Minibinder replacements against DNA exonuclease VII

The target was DNA exonuclease VII, possibly a single domain of it, with this sequence: MKRLTATQVKLVRVKIAAEQGNRCALCGGQFGIKAPLDPVLDHCHTTGSVRGVLHRGCNSLLGKVENNGPRYGVRDMLAFCGGLANYLRKHMTNITGYLHPTHKTEDEKRLLRNSRARKSRALKKKETP

The starting minibinder was: SGELEAFVRMALDIIETVLRNLRAGRITKAQALNKLSQVLDIIQENQFIMIAEMKRAGISKGAQRHVREVKRLMRQHVRRVMRRVAQ

The two are predicted to dock like this:
């Protein structure tokens, strides 16, 4: 294994980004110039191994998942991540037929905005000069 | 030195990798030119780092001139490649 210097990290980032077709190895989206879409060279924090080139934002989110999994009781990270996309895809429509009581519909949100606007106008009328 | 030679080999490998992926259609001409431009910047940065290290180590001005000349030729080569890509 070869330890990279700081300038070599930059070269390897260019190389791997080109090999990946200028796309993030995690989400498949094109790299941009500015954060959070700019490319970063990712590495395993346990082994130091260079893995691939990710969006800055994807790299940050991956780090949060990896670092916090055990804290939240995730024992099998690969099983969790492997299930995540399928679970989210499956539930893109309401297949259970239920709405959770904390969720507000667009109609409910509209009514709440209108109620807040009426209260705000009423309060301003009560204010003394 | 061995550090200079390693950097040259690495930079040449990356230039070829960019060209290979352009030919394969995995990156666009604009993307290839952007990546080659990044290589130019990295060569310049590495020159400053290597020269600073050589000065601290008391390495001769002749050896320093050699590093500068190699880096100049590397940048010239990258610019020639960029011109061919842009055609």
């Amino acid at each position: 294994m070869k330890r990279l210097t700081a300038t070599q990290v930059k070269l390897v980032r260019v190389k791997i980004a080109a090999e990946q077709g200028n796309r993030c190895a995690l989400c498949g989206g094109q790299f941009g110039i500015k954060a959070p879409l700019d490319p970063v060279l990712d590495h395993c924090h346990t082994t130091g191994s260079v893995r691939g080139v990710l969006h800055r934002g994807c790299n940050s989110l991956l780090g949060k998942v990896e670092n916090n999994g055990p804290r939240y009781g995730v024992r099998d990270m690969l099983a969790f991540c492997g299930g995540l996309a399928n679970y989210l895809r499956k539930h893109m429509t309401n297949i259970t037929g239920y709405l959770h009581p904390t969720h507000k519909t667009e109609d409910e949100k509209r009514l709440l905005r209108n109620s807040r606007a009426r209260k705000s106008r009423a309060l301003k009328k009560k204010e003394t000069p | 030195s061995g550090e200079l030679e390693a950097f040259v080999r690495m930079a040449l490998d990356i230039i070829e990798t960019v060209l290979r992926n352009l030919r394969a259609g995995r990156i666009t001409k604009a993307q290839a030119l952007n990546k080659l431009s990044q290589v130019l910047d990295i060569i310049q940065e590495n020159q400053f780092i290597m020269i600073a290290e050589m000065k601290r180590a008391g390495i001769s001005k002749g050896a320093q001139r050699h590093v500068r000349e190699v880096k100049r030729l590397m940048r010239q080569h990258v610019r020639r490649v960029m011109r061919r890509v842009a055609q």

All structures and binding outcomes here were computed, and none was measured.

The first candidate made p.Lys35Arg in the binder's second helix, where the lysine lay against target Val14, Ala17, Ala18 and Asn22 and hydrogen-bonded to that asparagine. Computed binding went down sharply, and no reliable complex emerged. Arginine's broad, charged tip may have suited this largely nonpolar patch poorly.

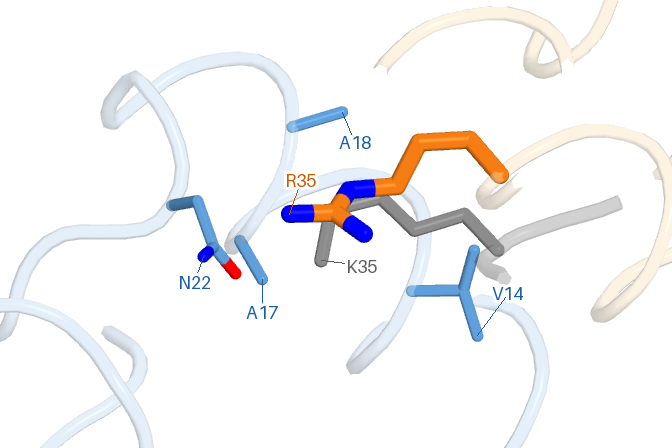
Binder p.Lys35Arg near target Val14, Ala17, Ala18 and Asn22, with the old side chain gray, the new one orange and target residues blue. Each close-up shows one of several predicted models, with close polar atoms joined by dashes; a bond that most other predictions lack is treated as absent in the text.

Next came p.Asn21Asp with p.Val39Thr. The first-helix asparagine rested on target Ala18, and the second-helix valine grazed target Val14. The pair came out far behind in the prediction, with no trustworthy placement. Both replacements added polarity beside nonpolar residues, but their effects could not be separated.

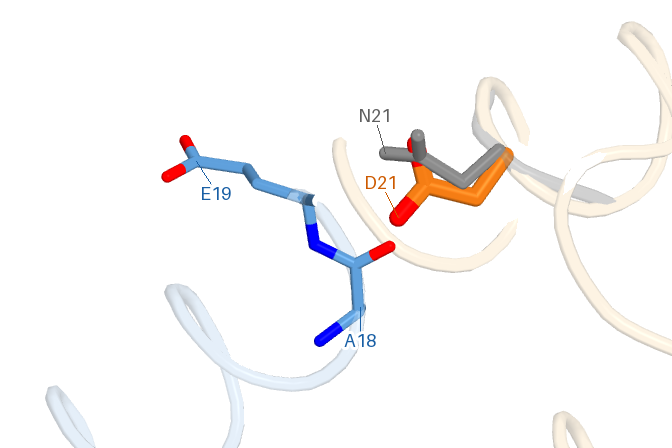
Binder p.Asn21Asp, overlaid on the earlier pose, with target Ala18 and Glu19.

Another candidate combined p.Phe7Tyr, at a first-helix ring touching target Leu11, with p.Arg26Leu, at a loop residue skimming target Glu19 and Gly21. The predicted effect was strongly negative. The binder's position was too uncertain to show which replacement was responsible.

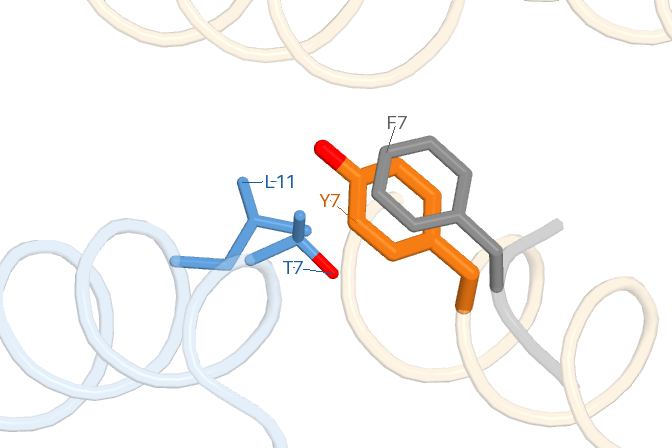
Binder p.Phe7Tyr with target Thr7 and Leu11.

The replacement p.Lys35Arg returned at the target's Val14–Asn22 patch, joined by p.Ile42Leu, where the second helix met target Lys10 and Leu11. Computed binding fell steeply, again without a dependable pose. Arginine alone had done the same, so little could be learned about the leucine.

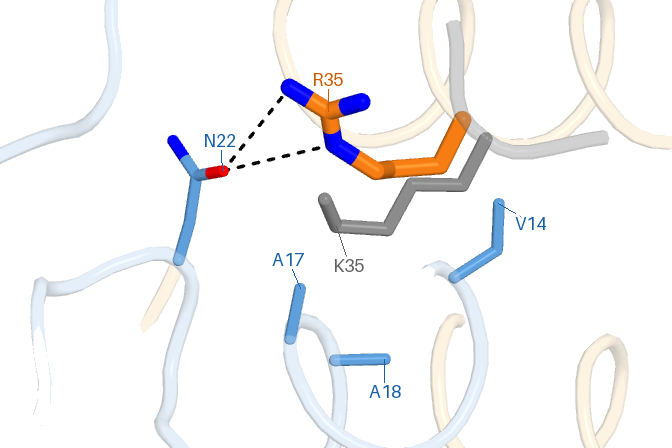
Binder p.Lys35Arg beside target Val14, Ala17, Ala18 and Asn22.

Two charge-preserving replacements followed: p.Asp13Glu, at a first-helix salt bridge to target Lys15, and p.Arg26Lys, at the loop's faint contact with target Glu19 and Gly21. The prediction was about level, and the current lead stayed. Binder Glu13 touched target Lys15 without the bridge, while binder Lys26 hydrogen-bonded to the target's Glu19 backbone, so a loss and a gain may have cancelled.

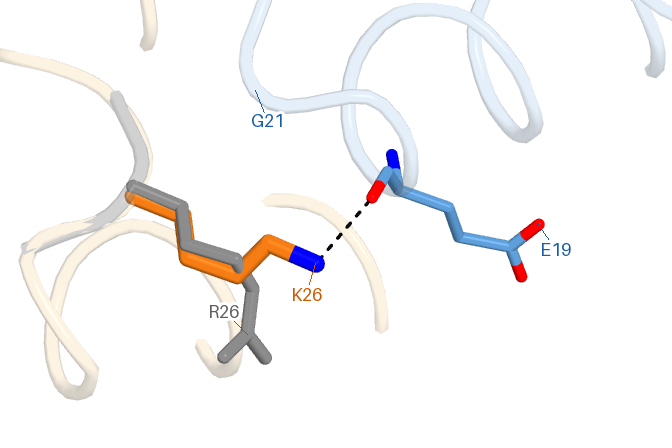
Binder p.Arg26Lys with target Glu19 and Gly21.

In the first helix, p.Thr17Tyr altered a residue lying against target Lys15 and Glu19, and p.Val18Thr one that brushed target Ala18. This candidate finished far behind in the prediction. The tyrosine lay on target Ala18 and Glu19, the new threonine made no lasting contact, and binder Asp13 lost its salt bridge. Either the ring's bulk or the threonine's polarity could have unsettled the helix.

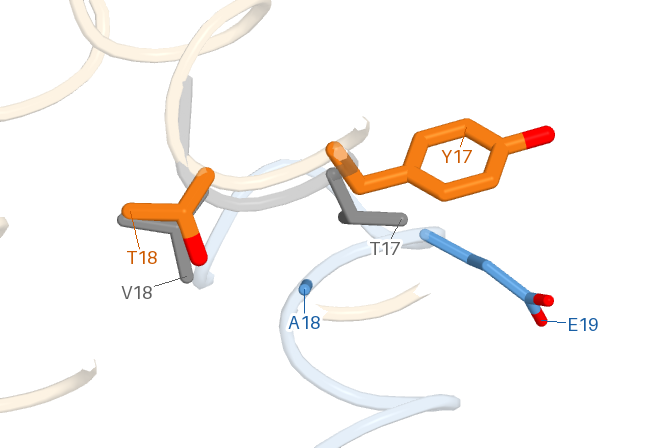
Binder p.Thr17Tyr and p.Val18Thr with target Ala18 and Glu19, the old binder overlaid on the new pose.

The next candidate paired p.Phe7Arg, at the contact with target Leu11, with p.Glu45Asp, at a second-helix residue that touched target Thr7 and formed a salt bridge with target Lys10. Computed binding dropped heavily, leaving no credible pose. Putting a charge beside leucine and shortening the acid were both plausible causes.

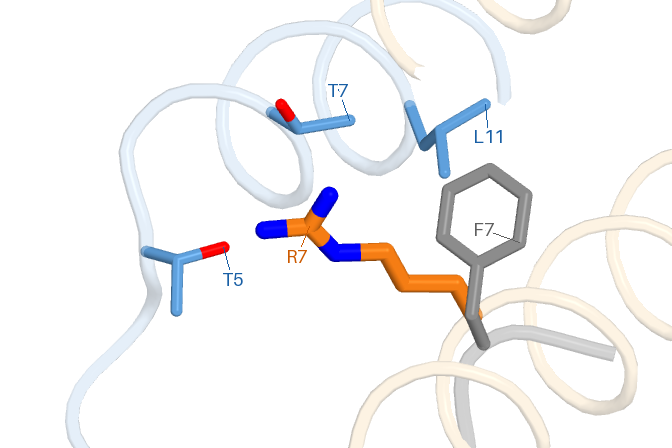
Binder p.Phe7Arg with target Thr5, Thr7 and Leu11.

On its own, p.Glu45Asn changed that same partner of target Thr7 and Lys10. The predicted effect was large and negative. Asparagine scarcely reached the lysine and no longer touched the threonine, suggesting that lost reach, lost charge or both mattered.

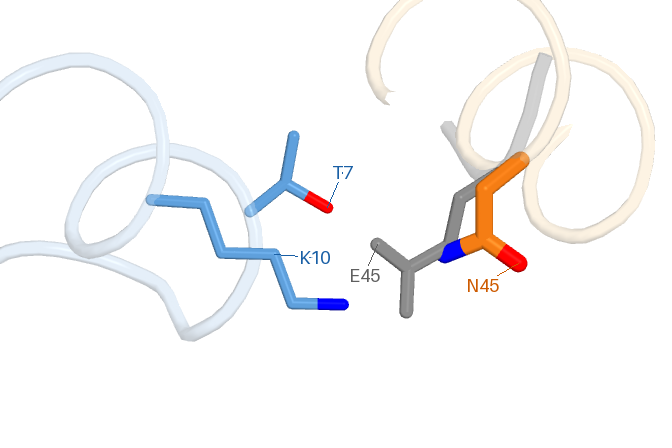
Binder p.Glu45Asn with target Thr7 and Lys10.

The replacement p.Phe7Tyr was then tried singly at the ring resting on target Leu11. It came out far behind in the prediction. Tyrosine touched target Thr7, Gln8 and Leu11, but binder Ile14 lost target Val14, and binder Lys35 no longer lay against target Ala18 and Asn22. The added hydroxyl may have shifted the binder at the expense of contacts farther along.

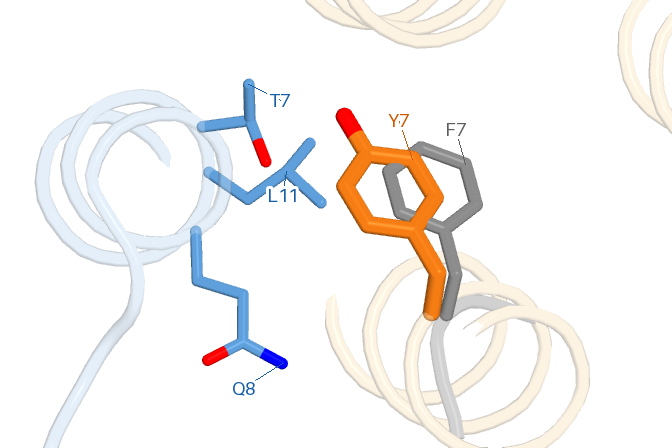
Binder p.Phe7Tyr with target Thr7, Gln8 and Leu11.

In the second helix, p.Asn46Asp replaced a residue that touched and hydrogen-bonded to target Thr7. Computed binding went up, and this candidate became the current lead. Aspartate kept the same contacts, so they did not explain the gain, although a charged carboxylate might accept the threonine's hydrogen bond more strongly.

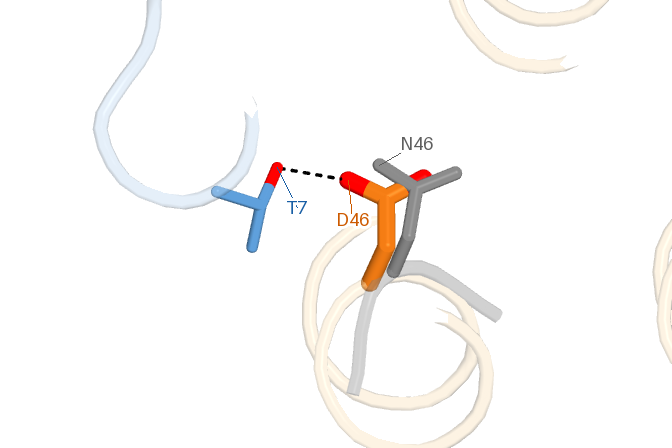
Binder p.Asn46Asp with target Thr7.

On that background came p.Ile14Ala and p.Lys35Phe. The isoleucine had lain against target Leu11, Val14 and Lys15, and the lysine across the target's Val14–Asn22 patch. The pair came out ahead in the prediction and was carried forward as the current lead. Phenylalanine covered the same patch without the hydrogen bond, alanine made only faint contact, and binder Ala11 now met target Leu11. The ring probably suited the nonpolar surface, with alanine perhaps making room, but neither was tested alone.

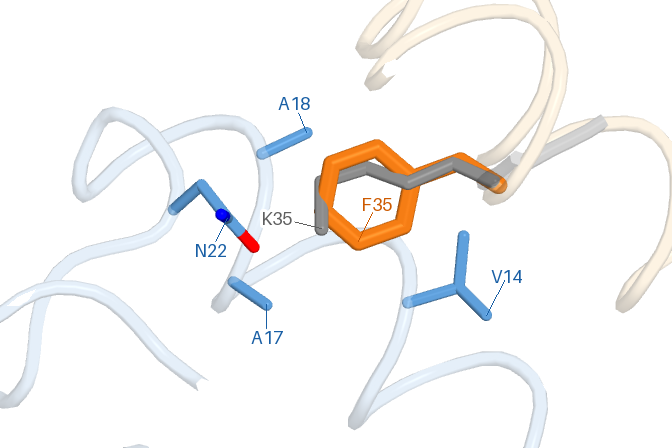
Binder p.Lys35Phe with target Val14, Ala17, Ala18 and Asn22.

The following candidate joined p.Arg20Ala, at a first-helix residue just reaching target Glu19, to p.Phe35Tyr, at the newly placed ring. Computed binding held roughly steady, so neither was kept. Alanine had no stable target contact, while tyrosine still covered target Val14, Ala17 and Ala18 and hydrogen-bonded to target Asn22. The patch appeared to accept either ring.

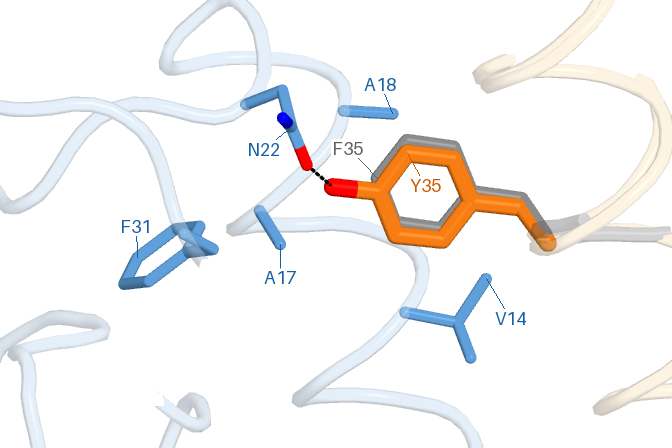
Binder p.Phe35Tyr with target Val14, Ala17, Ala18, Asn22 and Phe31.

Next, p.Ala6Asn changed a first-helix residue grazing target Lys2 and Gln8, while p.Glu45Arg reversed the charge facing target Lys10. The predicted effect was neutral. Asparagine remained peripheral, and arginine sat near the like-charged lysine. The salt bridge thus seemed dispensable in the current lead, and side-chain length may have mattered more than charge.

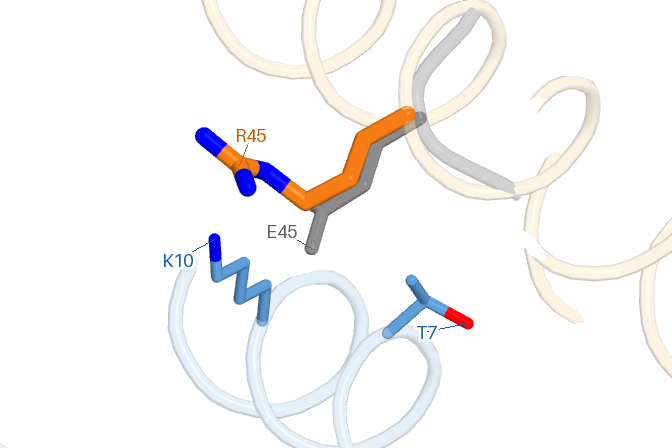
Binder p.Glu45Arg with target Thr7 and Lys10.

With p.Asn21Gln, the amide resting on target Ala18 was lengthened. The candidate drew about even in the prediction. Glutamine also reached target Glu19, but binder Ile27 lost its contact with target Ala18, possibly an equal exchange.

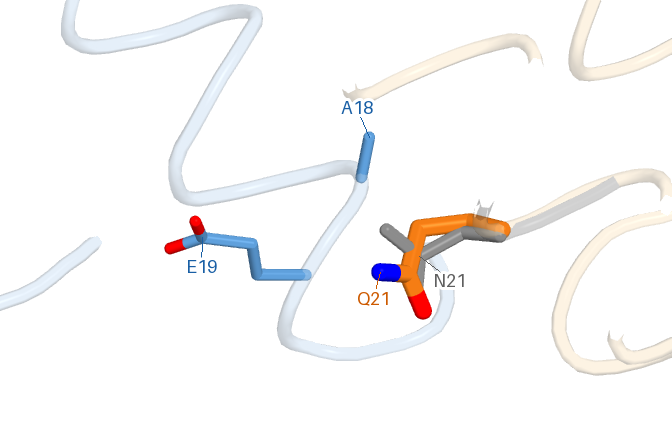
Binder p.Asn21Gln with target Ala18 and Glu19.

A further candidate combined p.Gln38Glu, where the second helix touched target Val14, with p.Glu45Arg at the bridge to target Lys10. Computed binding hardly moved. Binder Glu38 kept the valine contact and formed a salt bridge with target Arg13, while binder Arg45 again lay near the lysine. One bridge may have offset the other, though the earlier arginine result suggested that neither counted for much.

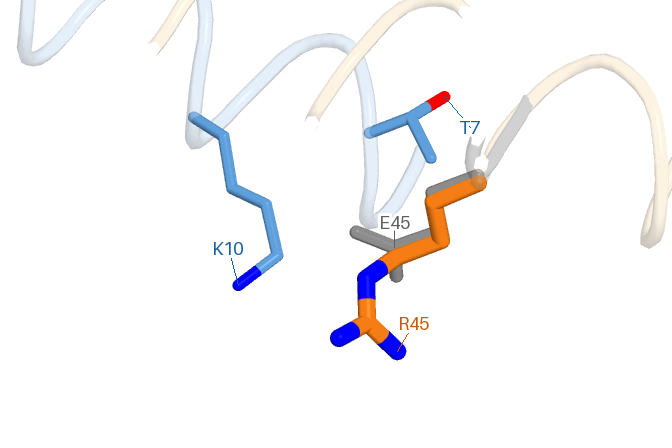
Binder p.Glu45Arg beside target Thr7 and Lys10.

The replacement p.Ile42Trp enlarged a residue that, in the current lead, nestled against target Thr7, Lys10 and Leu11. The predicted effect was negative. Tryptophan hydrogen-bonded to the target's Thr7 backbone but left Lys10. Binder Phe7 and Ala11 lost target Leu11 as other residues took their place, and binder Asp46 no longer lay snugly against the threonine. The large ring probably forced a less favorable arrangement.

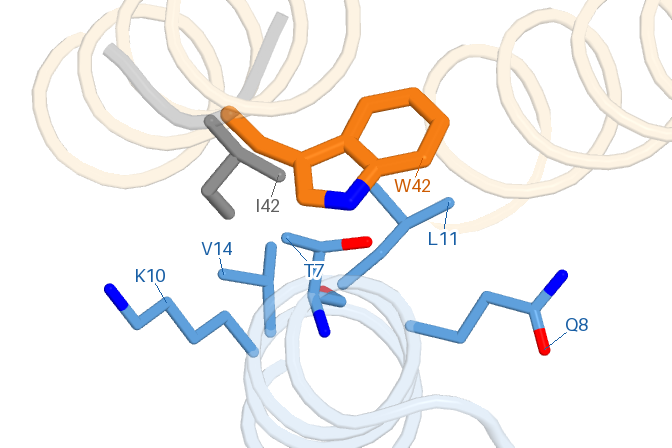
Binder p.Ile42Trp with target Thr7, Gln8, Lys10, Leu11 and Val14.

In the binder's loop, p.Arg26Glu altered the light contact with target Glu19 and Gly21, and p.Ile27Val trimmed a residue touching target Ala18 and Gly21. The prediction showed little difference. Glutamate only skimmed the glycine, and valine kept the glycine but lost the alanine, consistent with a forgiving edge of the interface.

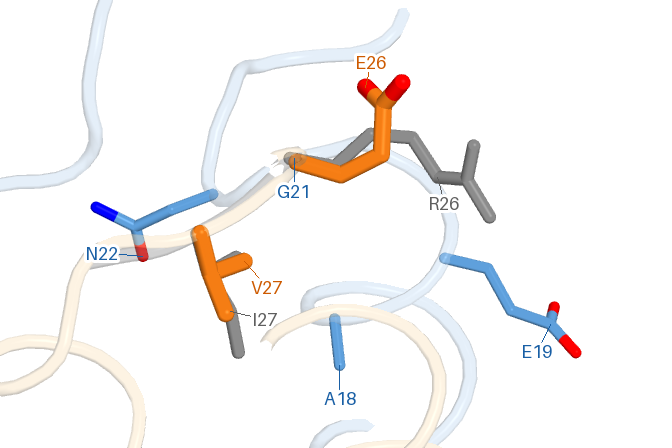
Binder p.Ile27Val and p.Arg26Glu with target Ala18, Glu19, Gly21 and Asn22.

Taken alone, p.Ile27Val shortened the same neighbor of target Ala18 and Gly21. Computed binding was essentially unchanged, and the current lead remained. Valine again touched only the glycine, implying that the alanine contact contributed little.

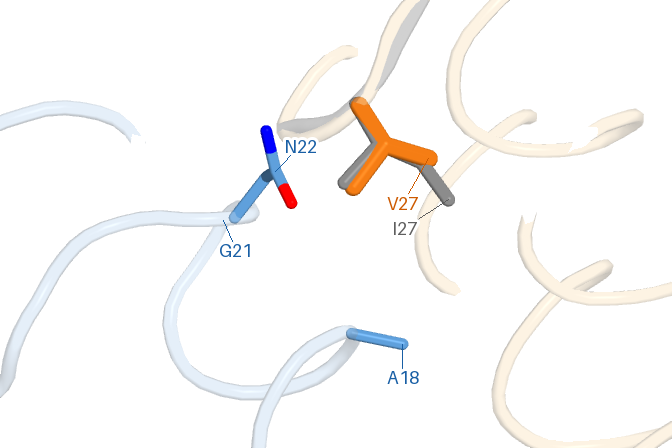
Binder p.Ile27Val with target Ala18, Gly21 and Asn22.

Then p.Thr17Lys, at the contact with target Lys15 and Glu19, was combined with p.Gln38Tyr, at the contact with target Val14. This candidate came out behind in the prediction. Tyrosine kept the valine and hydrogen-bonded to target Arg13. The new lysine touched only the target's Lys15, against which binder Asp13 no longer packed. Charge repulsion was a possible cause, but the tyrosine could not be excluded.

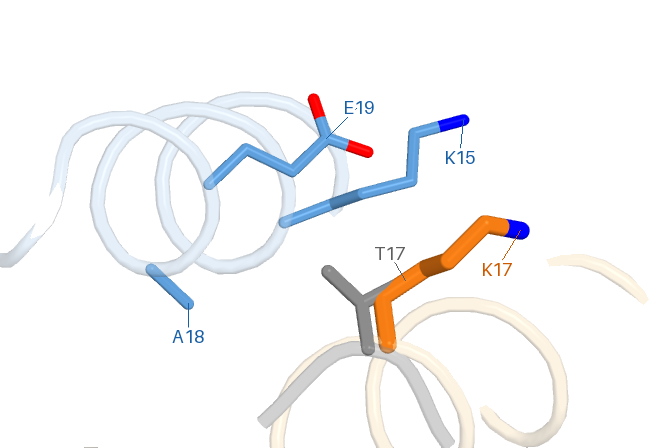
Binder p.Thr17Lys with target Lys15, Ala18 and Glu19.

The best design carried p.Ile14Ala, p.Lys35Phe and p.Asn46Asp, and came out far ahead of the start in the prediction, with a confidently modelled interface. Its sequence was: SGELEAFVRMALDAIETVLRNLRAGRITKAQALNFLSQVLDIIQEDQFIMIAEMKRAGISKGAQRHVREVKRLMRQHVRRVMRRVAQ

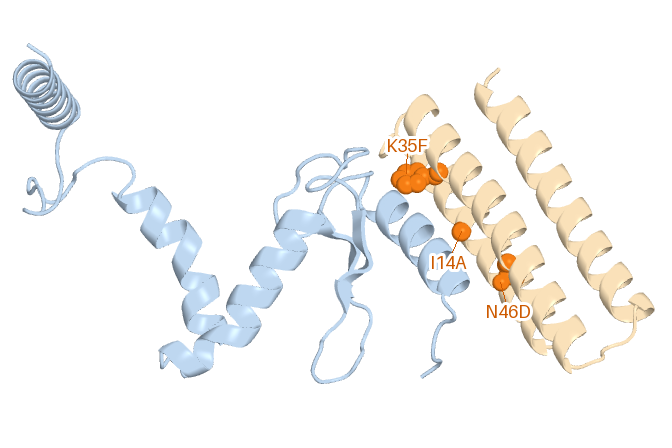
The whole final complex, with the target pale blue, the binder pale orange and side chains differing from the start as orange spheres.

Overall, the predictions favored two binder helices laid along the target helix running from Thr7 to Glu19. They favored an aromatic ring at binder position 35, over target Val14, Ala17 and Ala18, together with alanine at binder position 14. Around target Leu11, they preferred the binder's Phe7 to tyrosine and its Ile42 to tryptophan. Target Thr7 was best served by aspartate at binder position 46, and target Lys15 retained binder Asp13 and Thr17 as partners.

At binder position 45, the long glutamate and arginine were both tolerated in the predictions, whereas asparagine was costly in the starting design. Binder loop positions 26 and 27 allowed some variation. The predictions argued against arginine at binder position 35 and, less certainly because they came in pairs, against larger residues at binder position 17. Added hydrogen bonds or salt bridges did not reliably raise computed binding, and several candidates that gained new contacts while disturbing existing ones came out behind.